# Varying a minibinder against a DNA-binding protein

A single arginine stands out along the target helix at the center of this site, a long, positively charged side chain near a run of leucines and valines. The target was a DNA-binding protein, or possibly one domain of it, and the binder was a three-helix miniprotein of 63 residues.

Target sequence: MQITIPDNVIEKELAEKLVFIVLKEVDSRLKLLNQTVELPPYPNKSQVKEVLGIGDDKLSDWLARGLKCQIWSKQDIRIERGELQEFLKKMEVKEV

Starting binder: SAAKRNMQRLLNAGESMVAEHRRRHGDDGKGVISPEVREALLDHAMRNYSEREKEELVALAQQ

Predicted starting complex, target first:
């Protein structure tokens, strides 16, 4: 039985899907980085969520993945803008 | 893992290509990625990763 689909067609389709995924991620990171410019130097969690347009689940995931924060009081957690920008530049693809 | 390292390399390549294109042609701040960058990254992926490596990268990205 002959296989009629050339291997290069399948490989090119994989590459096109991969490029779409990668560039979508690049675009998302660039958008978020542009939005961080609008934050004050030491935003609280609510300000980060509002300005970046993200929800609690996403910010909690970032904190769990190593986004550093500062505890200014019992109920006042801050995320330095520079730390957030560095995290977004270095954010790894989630594997686990 | 090898797939994670390859994904990071590919992301870095994509970021570099976007940044270079914007330096040469201007950035209007809207984050639109040009067809030229898309084609360059496609050629990069075809030349630098085997079919199996691409399968693994797509699988990783879809987790």
């Amino acid at each position: 039985m002959q296989i009629t689909i050339p291997d290069n067609v399948i490989e090119k389709e994989l590459a096109e899907k991969l490029v779409f995924i990668v560039l979508k991620e690049v675009d998302s990171r660039l958008k978020l980085l542009n939005q961080t410019v609008e934050l004050p130097p030491y935003p609280n969690k609510s300000q980060v969520k509002e300005v970046l347009g993200i929800g609690d689940d996403k910010l909690s995931d970032w904190l769990a993945r190593g986004l550093k924060c500062q505890i200014w009081s019992k109920q006042d957690i801050r995320i330095e803008r520079g730390e957030l920008q560095e995290f977004l530049k270095k954010m790894e693809v989630k594997e686990v | 893992s090898a797939a994670k390292r390859n994904m990071q390399r590919l992301l870095n390549a994509g970021e570099s290509m976007v940044a270079e294109h914007r330096r040469r042609h201007g950035d209007d701040g809207k984050g639109v990625i040009s067809p030229e960058v898309r084609e360059a990254l496609l050629d990069h992926a075809m030349r630098n990763y085997s079919e199996r490596e691409k399968e693994e990268l797509v699988a990783l990205a879809q987790q």

That arginine, Arg29, lay toward one end of a nonpolar stripe formed by target Leu14, Ala15, Leu18, Val19, Val22, Leu23, Val26 and Leu30. The binder also reached the target's tail, around Val93 and Glu95. All structures and changes in binding described here came from computation, not experiment. Each variant was made from, and compared with, the best design so far, called the parent, and every replacement was in the binder.

## Lys4Gly + Leu10Ile + Leu41Glu + Lys54Ile

Lys4 lay against target Glu92 and Glu95, Leu10 against Leu18 and Val22, and Leu41 against Val19, Val22 and Leu23. Lys54 touched target Leu14 and Ala15 and formed a salt bridge with Glu11.

This variant scored far below the parent, and no reliable complex could be modelled. A charge on the nonpolar stripe at position 41 and a helix-loosening glycine at position 4 were plausible causes, but neither was tested alone.

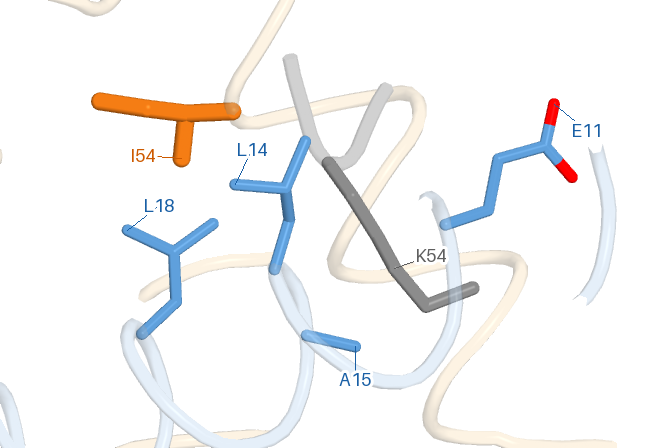
Lys54Ile beside target Glu11, Leu14, Ala15 and Leu18, with the old side chain gray, the new one orange and target residues blue. Here and below, any dashes link polar atoms that lie close in one sampled model; the text follows the consensus of the predictions, so the two can differ.

## Glu51Arg

Glu51, in the binder's third helix, sat against target Glu11, bringing like charges together. Reversing its charge was predicted to be tolerated, without benefit, and the parent stayed.

Arg51 formed a salt bridge with target Asp7 and touched Ile10 and Glu11. Water probably screened charges at this edge of the site, so a better pairing counted for little.

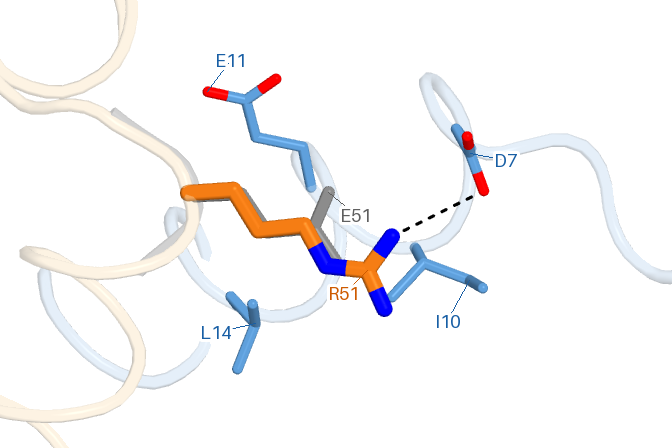
Glu51Arg with target Asp7, Ile10, Glu11 and Leu14.

## Glu55Arg

One helical turn along, Glu55 rested on target Leu14. The variant scored level with the parent and was not kept.

Arg55 touched the same leucine, while binder Lys54 gained contact with target Leu18. Both glutamate and arginine have a hydrocarbon stem, which may be all that Leu14 needed.

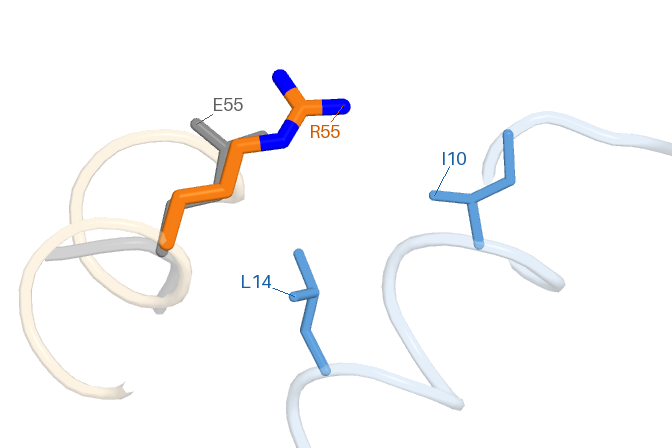
Glu55Arg near target Ile10 and Leu14.

## Leu60Tyr

Leu60, near the end of the third helix, touched Glu95 in the target's tail. Tyrosine was predicted to be advantageous, and this variant became the parent.

Tyr60 lay against target Val93 and Val96 and hydrogen-bonded to the backbone of Lys94. Binder Lys4 gained a contact with target Val93 and a salt bridge to Glu95, although binder Leu11 lost target Val22. The broad ring probably gave the tail's valines a better surface to settle on.

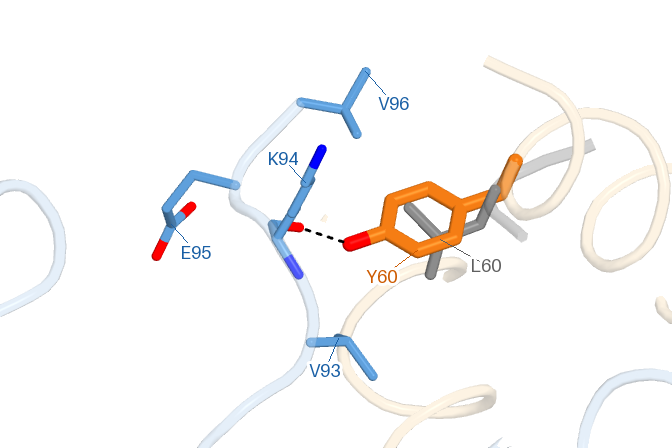
Leu60Tyr with target Val93, Lys94, Glu95 and Val96.

## Ile33Met + Val58Leu

Ile33, in the loop after the first helix, touched target Leu23, and Val58 touched Lys17 and Leu18. The pair was predicted to be neutral, leaving the parent in place.

Leu58 kept the same partners. Met33 made no lasting contact, but its neighbor Val32 took over target Leu23, perhaps compensating.

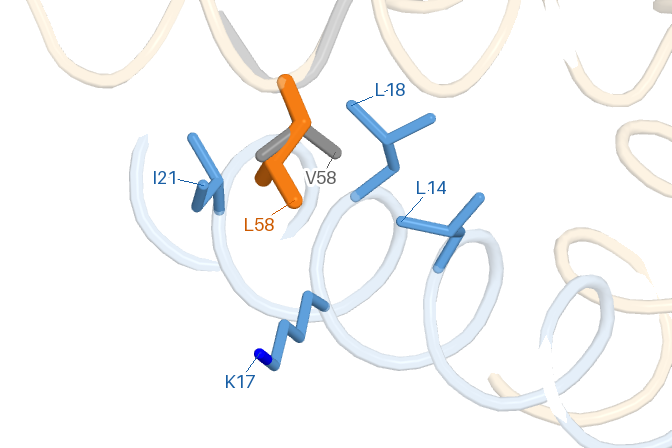
Val58Leu among target Leu14, Lys17, Leu18 and Ile21.

## Glu55Arg with Tyr60

In the parent carrying Tyr60, Glu55 still rested on target Leu14. Arginine again scored about the same and was dropped. It made the same contact, reinforcing the impression that the sign of the charge mattered little here.

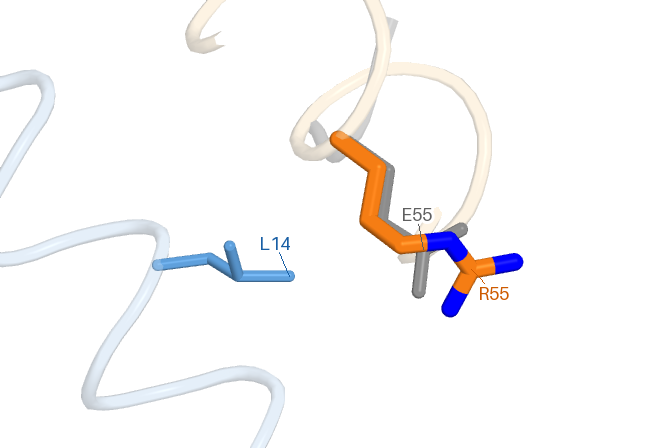
Glu55Arg beside target Leu14.

## Glu15Val + Tyr49Phe

Glu15, in the first helix, touched target Val26 and formed a salt bridge with Arg29. Tyr49, in a loop, only grazed target Glu11. These replacements were predicted to be tolerated, and the parent was retained.

Val15 kept the Val26 contact but gave up the salt bridge, while Phe49 remained peripheral. The bridge to Arg29 therefore appeared dispensable.

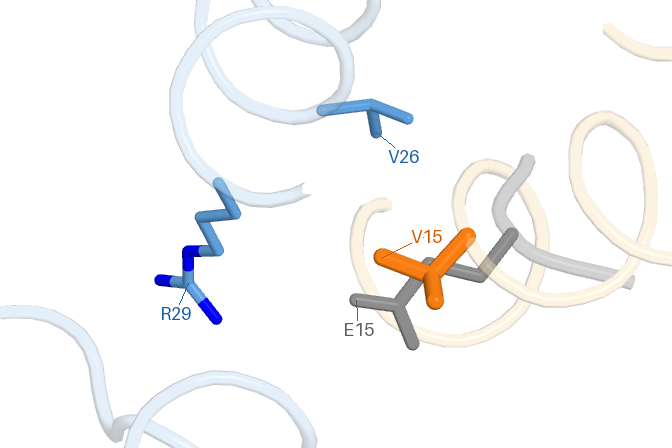
Glu15Val with target Val26 and Arg29.

## Leu41Ile + Tyr60Phe

Leu41, in the second helix, covered target Val19, Val22 and Leu23. Tyr60 held the tail's valines and the Lys94 backbone. The variant scored below the parent and was set aside.

Ile41 kept the same partners. Phe60 touched target Val93 and Glu95 but lost Val96 and the hydrogen bond. Either reduced coverage of the tail or isoleucine's different branching could have been responsible.

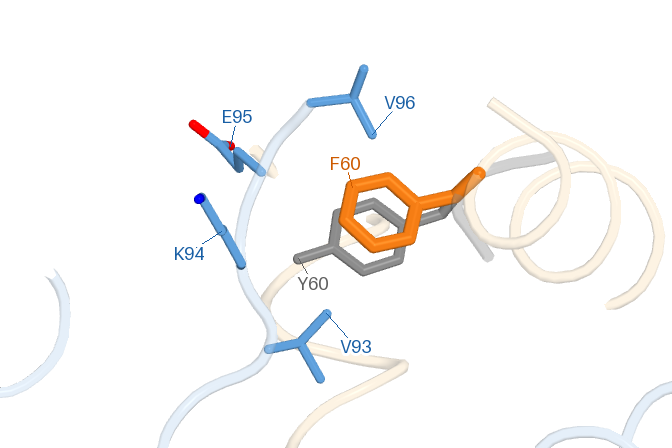
Tyr60Phe beside target Val93, Lys94, Glu95 and Val96.

## Glu15Met + Gly31Lys

Glu15 lay on target Val26 and paired with Arg29, whereas Gly31, in the loop, had no consistent partner. Together the replacements scored above the parent, and both were carried forward.

Met15 lay against target Val26 and Arg29, and binder Val18 shifted from target Val26 to Leu30. Lys31 made no stable contact. Methionine, longer than the valine tried earlier, could plausibly cover the arginine's hydrocarbon stem, though an effect of Lys31 on the loop could not be excluded.

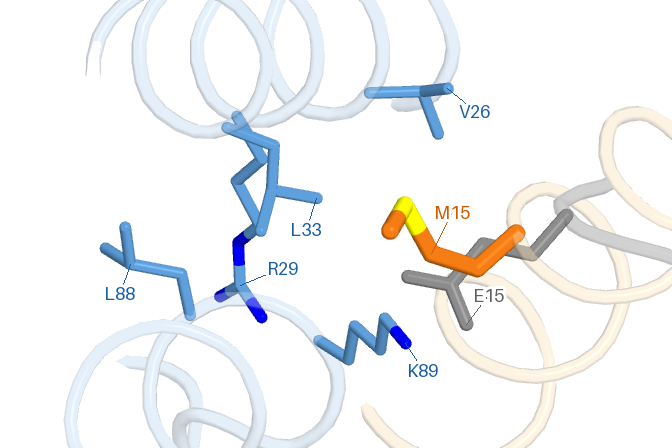
Glu15Met among target Val26, Arg29, Leu33, Leu88 and Lys89.

## Glu51Arg with Met15, Lys31 and Tyr60

Glu51 was still close to the like charge of target Glu11. Once more, arginine was predicted to make no appreciable difference and was not adopted. The salt bridge to target Asp7 reappeared, a reminder that an attractive contact need not improve a design.

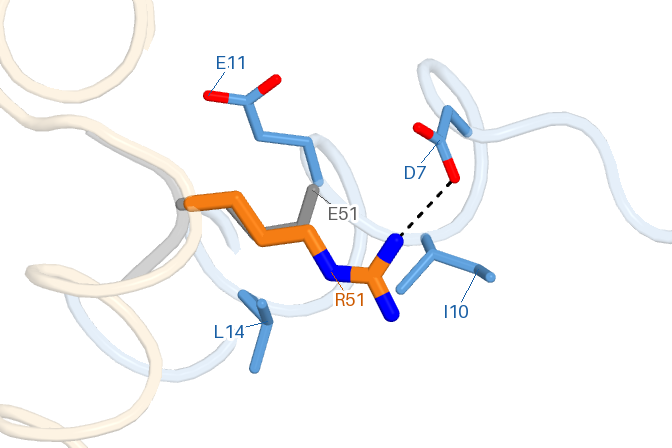
Glu51Arg near target Asp7, Ile10, Glu11 and Leu14.

## Leu11Ile + Arg22Met + Lys54Met + Leu57Ile

Leu11 touched target Glu25 and Arg29, and Arg22 just brushed Leu30. Lys54 stretched across target Leu14, Ala15 and Leu18 and paired with Glu11, while Leu57 touched Leu18. The combination was predicted to be advantageous and became the parent.

Met54 kept the lysine's partners without the salt bridge, and Ile57 stayed on target Leu18. Ile11 touched target Glu25, and Met22 had no regular partner. Elsewhere, binder Met7, Met15 and Lys31 gained target Val22, Lys89 and Leu30, respectively, and the like-charge contact of binder Glu51 disappeared. An uncharged chain may have suited the largely nonpolar patch under position 54, but this variant could not apportion the credit.

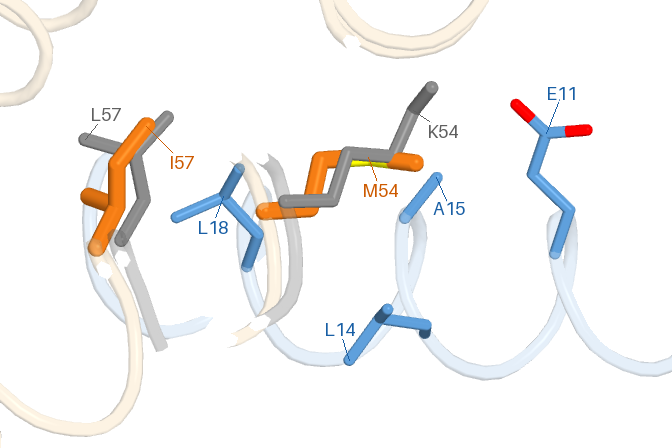
Lys54Met + Leu57Ile with target Glu11, Leu14, Ala15 and Leu18.

## Val32Ile + Leu41Ile + Ala45Arg + Met54Arg

Val32 and Ala45 only skimmed target Leu30 and Val19, respectively. Leu41 covered target Val19, Val22 and Leu23, and Met54 spanned Glu11, Leu14, Ala15 and Leu18.

The set was predicted to be severely damaging, with no dependable binding pose, and the parent stood. Two bulky, charged arginines beside the nonpolar stripe may have been hard to accommodate. Leu41Ile had also appeared in an earlier lower-scoring variant, so it remained a suspect.

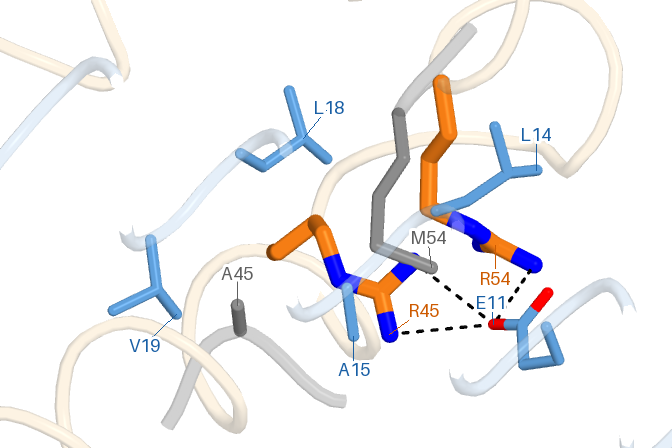
Met54Arg + Ala45Arg beside target Glu11, Leu14, Ala15, Leu18 and Val19.

## Leu10Phe + Arg38Tyr + Leu42Asn + Glu51Arg

Leu10 touched target Leu18 and Val22, Arg38 touched Leu23, and Leu42 covered Ala15, Glu16 and Val19. Glu51 by now made only glancing contacts. This variant scored far below the parent and was discarded.

Phe10 and Tyr38 both added target Val19, and Arg51 touched Ile10 and Glu11. Asn42 hardly reached the leucine's former partners, and binder Met7 and Lys31 lost contacts. Since Glu51Arg had been neutral alone, the likelier causes were the short, polar asparagine or crowding by the rings.

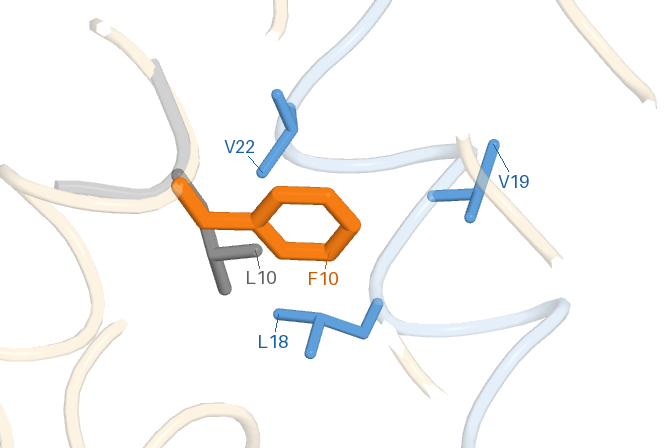
Leu10Phe with target Leu18, Val19 and Val22.

## Tyr60Trp

Tyr60 lay on target Val93 and Val96 and hydrogen-bonded to the Lys94 backbone. Tryptophan scored above it, giving a new parent.

Trp60 retained both valines without that hydrogen bond, and binder Lys31 gained target Leu33. The bond was evidently not essential. Across leucine, phenylalanine, tyrosine and tryptophan, a likelier common thread was a ring large enough to reach both valines.

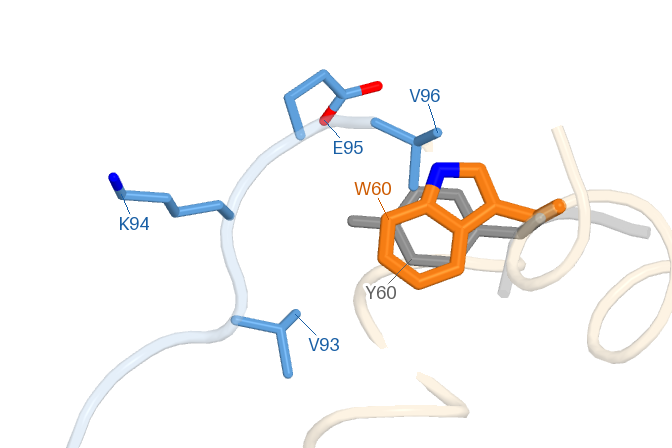
Tyr60Trp with target Val93, Lys94, Glu95 and Val96.

## Ile11Leu + Met54Trp

Ile11 rested against target Glu25 and Arg29, and Met54 against Glu11, Leu14, Ala15 and Leu18. The pair was predicted to be strongly damaging and was not carried forward.

Leu11 added target Val26, and Trp54 kept the methionine's partners, but binder Met46 lost target Lys12 and Ala15. The rigid ring may have pushed the neighboring helix away from the target, although Leu11 could also have contributed.

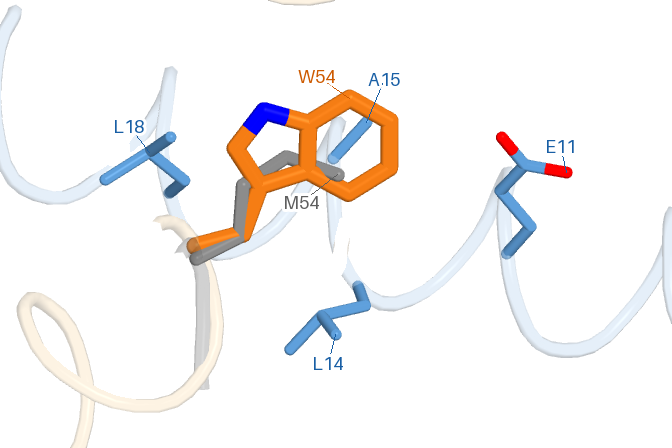
Met54Trp among target Glu11, Leu14, Ala15 and Leu18.

## Tyr49Leu + Glu51Gln

Tyr49 was marginally in contact with target Glu11, and Glu51 touched Leu14. The variant scored on a par with the parent, which was kept.

Leu49 only brushed target Leu18, and Gln51 brushed Ile10, Glu11 and Leu14. Both positions seemed too peripheral to matter much.

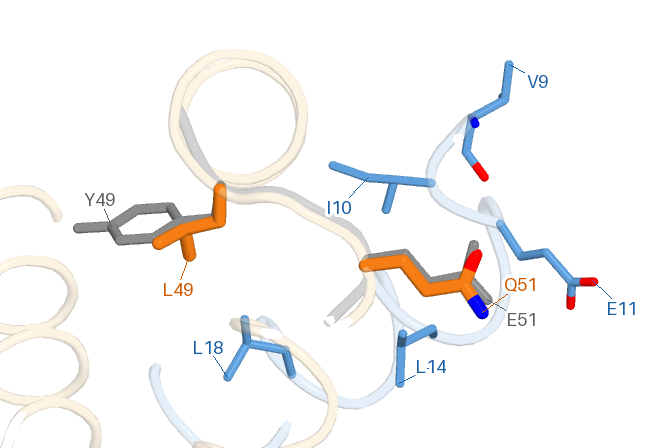
Glu51Gln + Tyr49Leu near target Val9, Ile10, Glu11, Leu14 and Leu18.

## Ile11Leu

Ile11, against target Glu25 and Arg29, was here replaced alone. Leucine scored below the parent and was not kept.

Leu11 again added target Val26, but binder Met15, Lys30 and Lys31 lost target Leu30, Asn34 and Leu33, respectively. Isoleucine's shape may have helped seat the first helix and the loop beyond it. The drop was smaller than with Ile11Leu + Met54Trp, suggesting that Trp54 had done harm of its own.

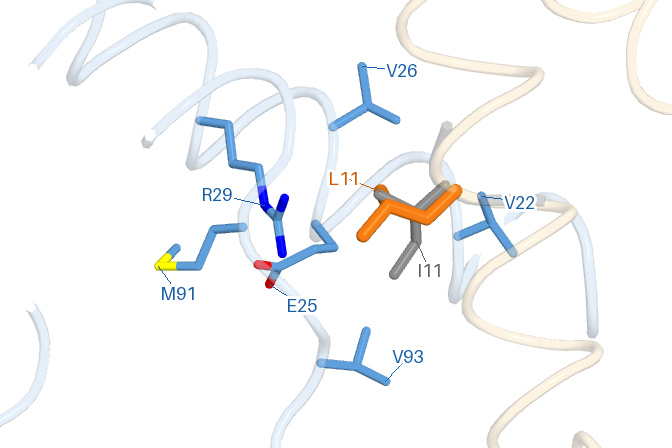
Ile11Leu with target Val22, Glu25, Val26, Arg29, Met91 and Val93.

## What the predictions favored

The best design carried Leu11Ile + Glu15Met + Arg22Met + Gly31Lys + Lys54Met + Leu57Ile + Leu60Trp. It scored far above the starting binder, with a confidently predicted interface.

Final binder: SAAKRNMQRLINAGMSMVAEHMRRHGDDGKKVISPEVREALLDHAMRNYSEREMEEIVAWAQQ

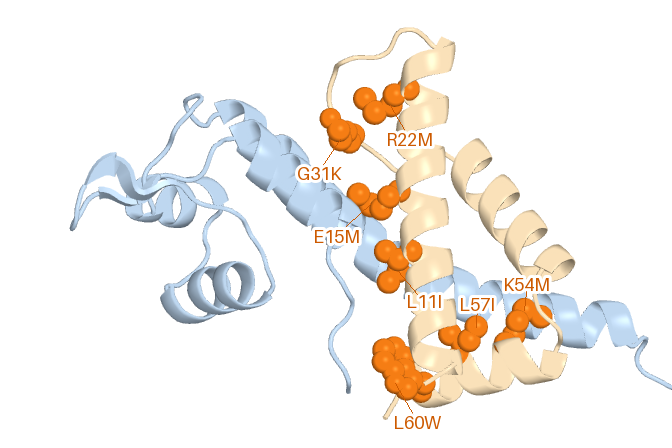
The final complex, with the target pale blue, the binder pale orange and side chains that differ from the start shown as orange spheres.

The predictions favored close nonpolar coverage of the target helix. Binder Met7, Leu10, Leu41, Leu42, Ile57 and Val58 covered its middle, with Val18 and Ile33 toward target Leu30. The clearest individual preferences were a large aromatic at binder position 60, facing target Val93 and Val96, and isoleucine over leucine at position 11. Flexible methionines at positions 15 and 54 were also favored, though only ever introduced alongside other replacements.

Charge reversals at binder positions 51 and 55 brought no predicted gain, and the original salt bridges to target Glu11 and Arg29 appeared expendable. The predictions argued against a ring at position 54 and, less certainly because the replacements came in groups, against charged or short polar side chains on the nonpolar stripe at positions 41, 42 and 45.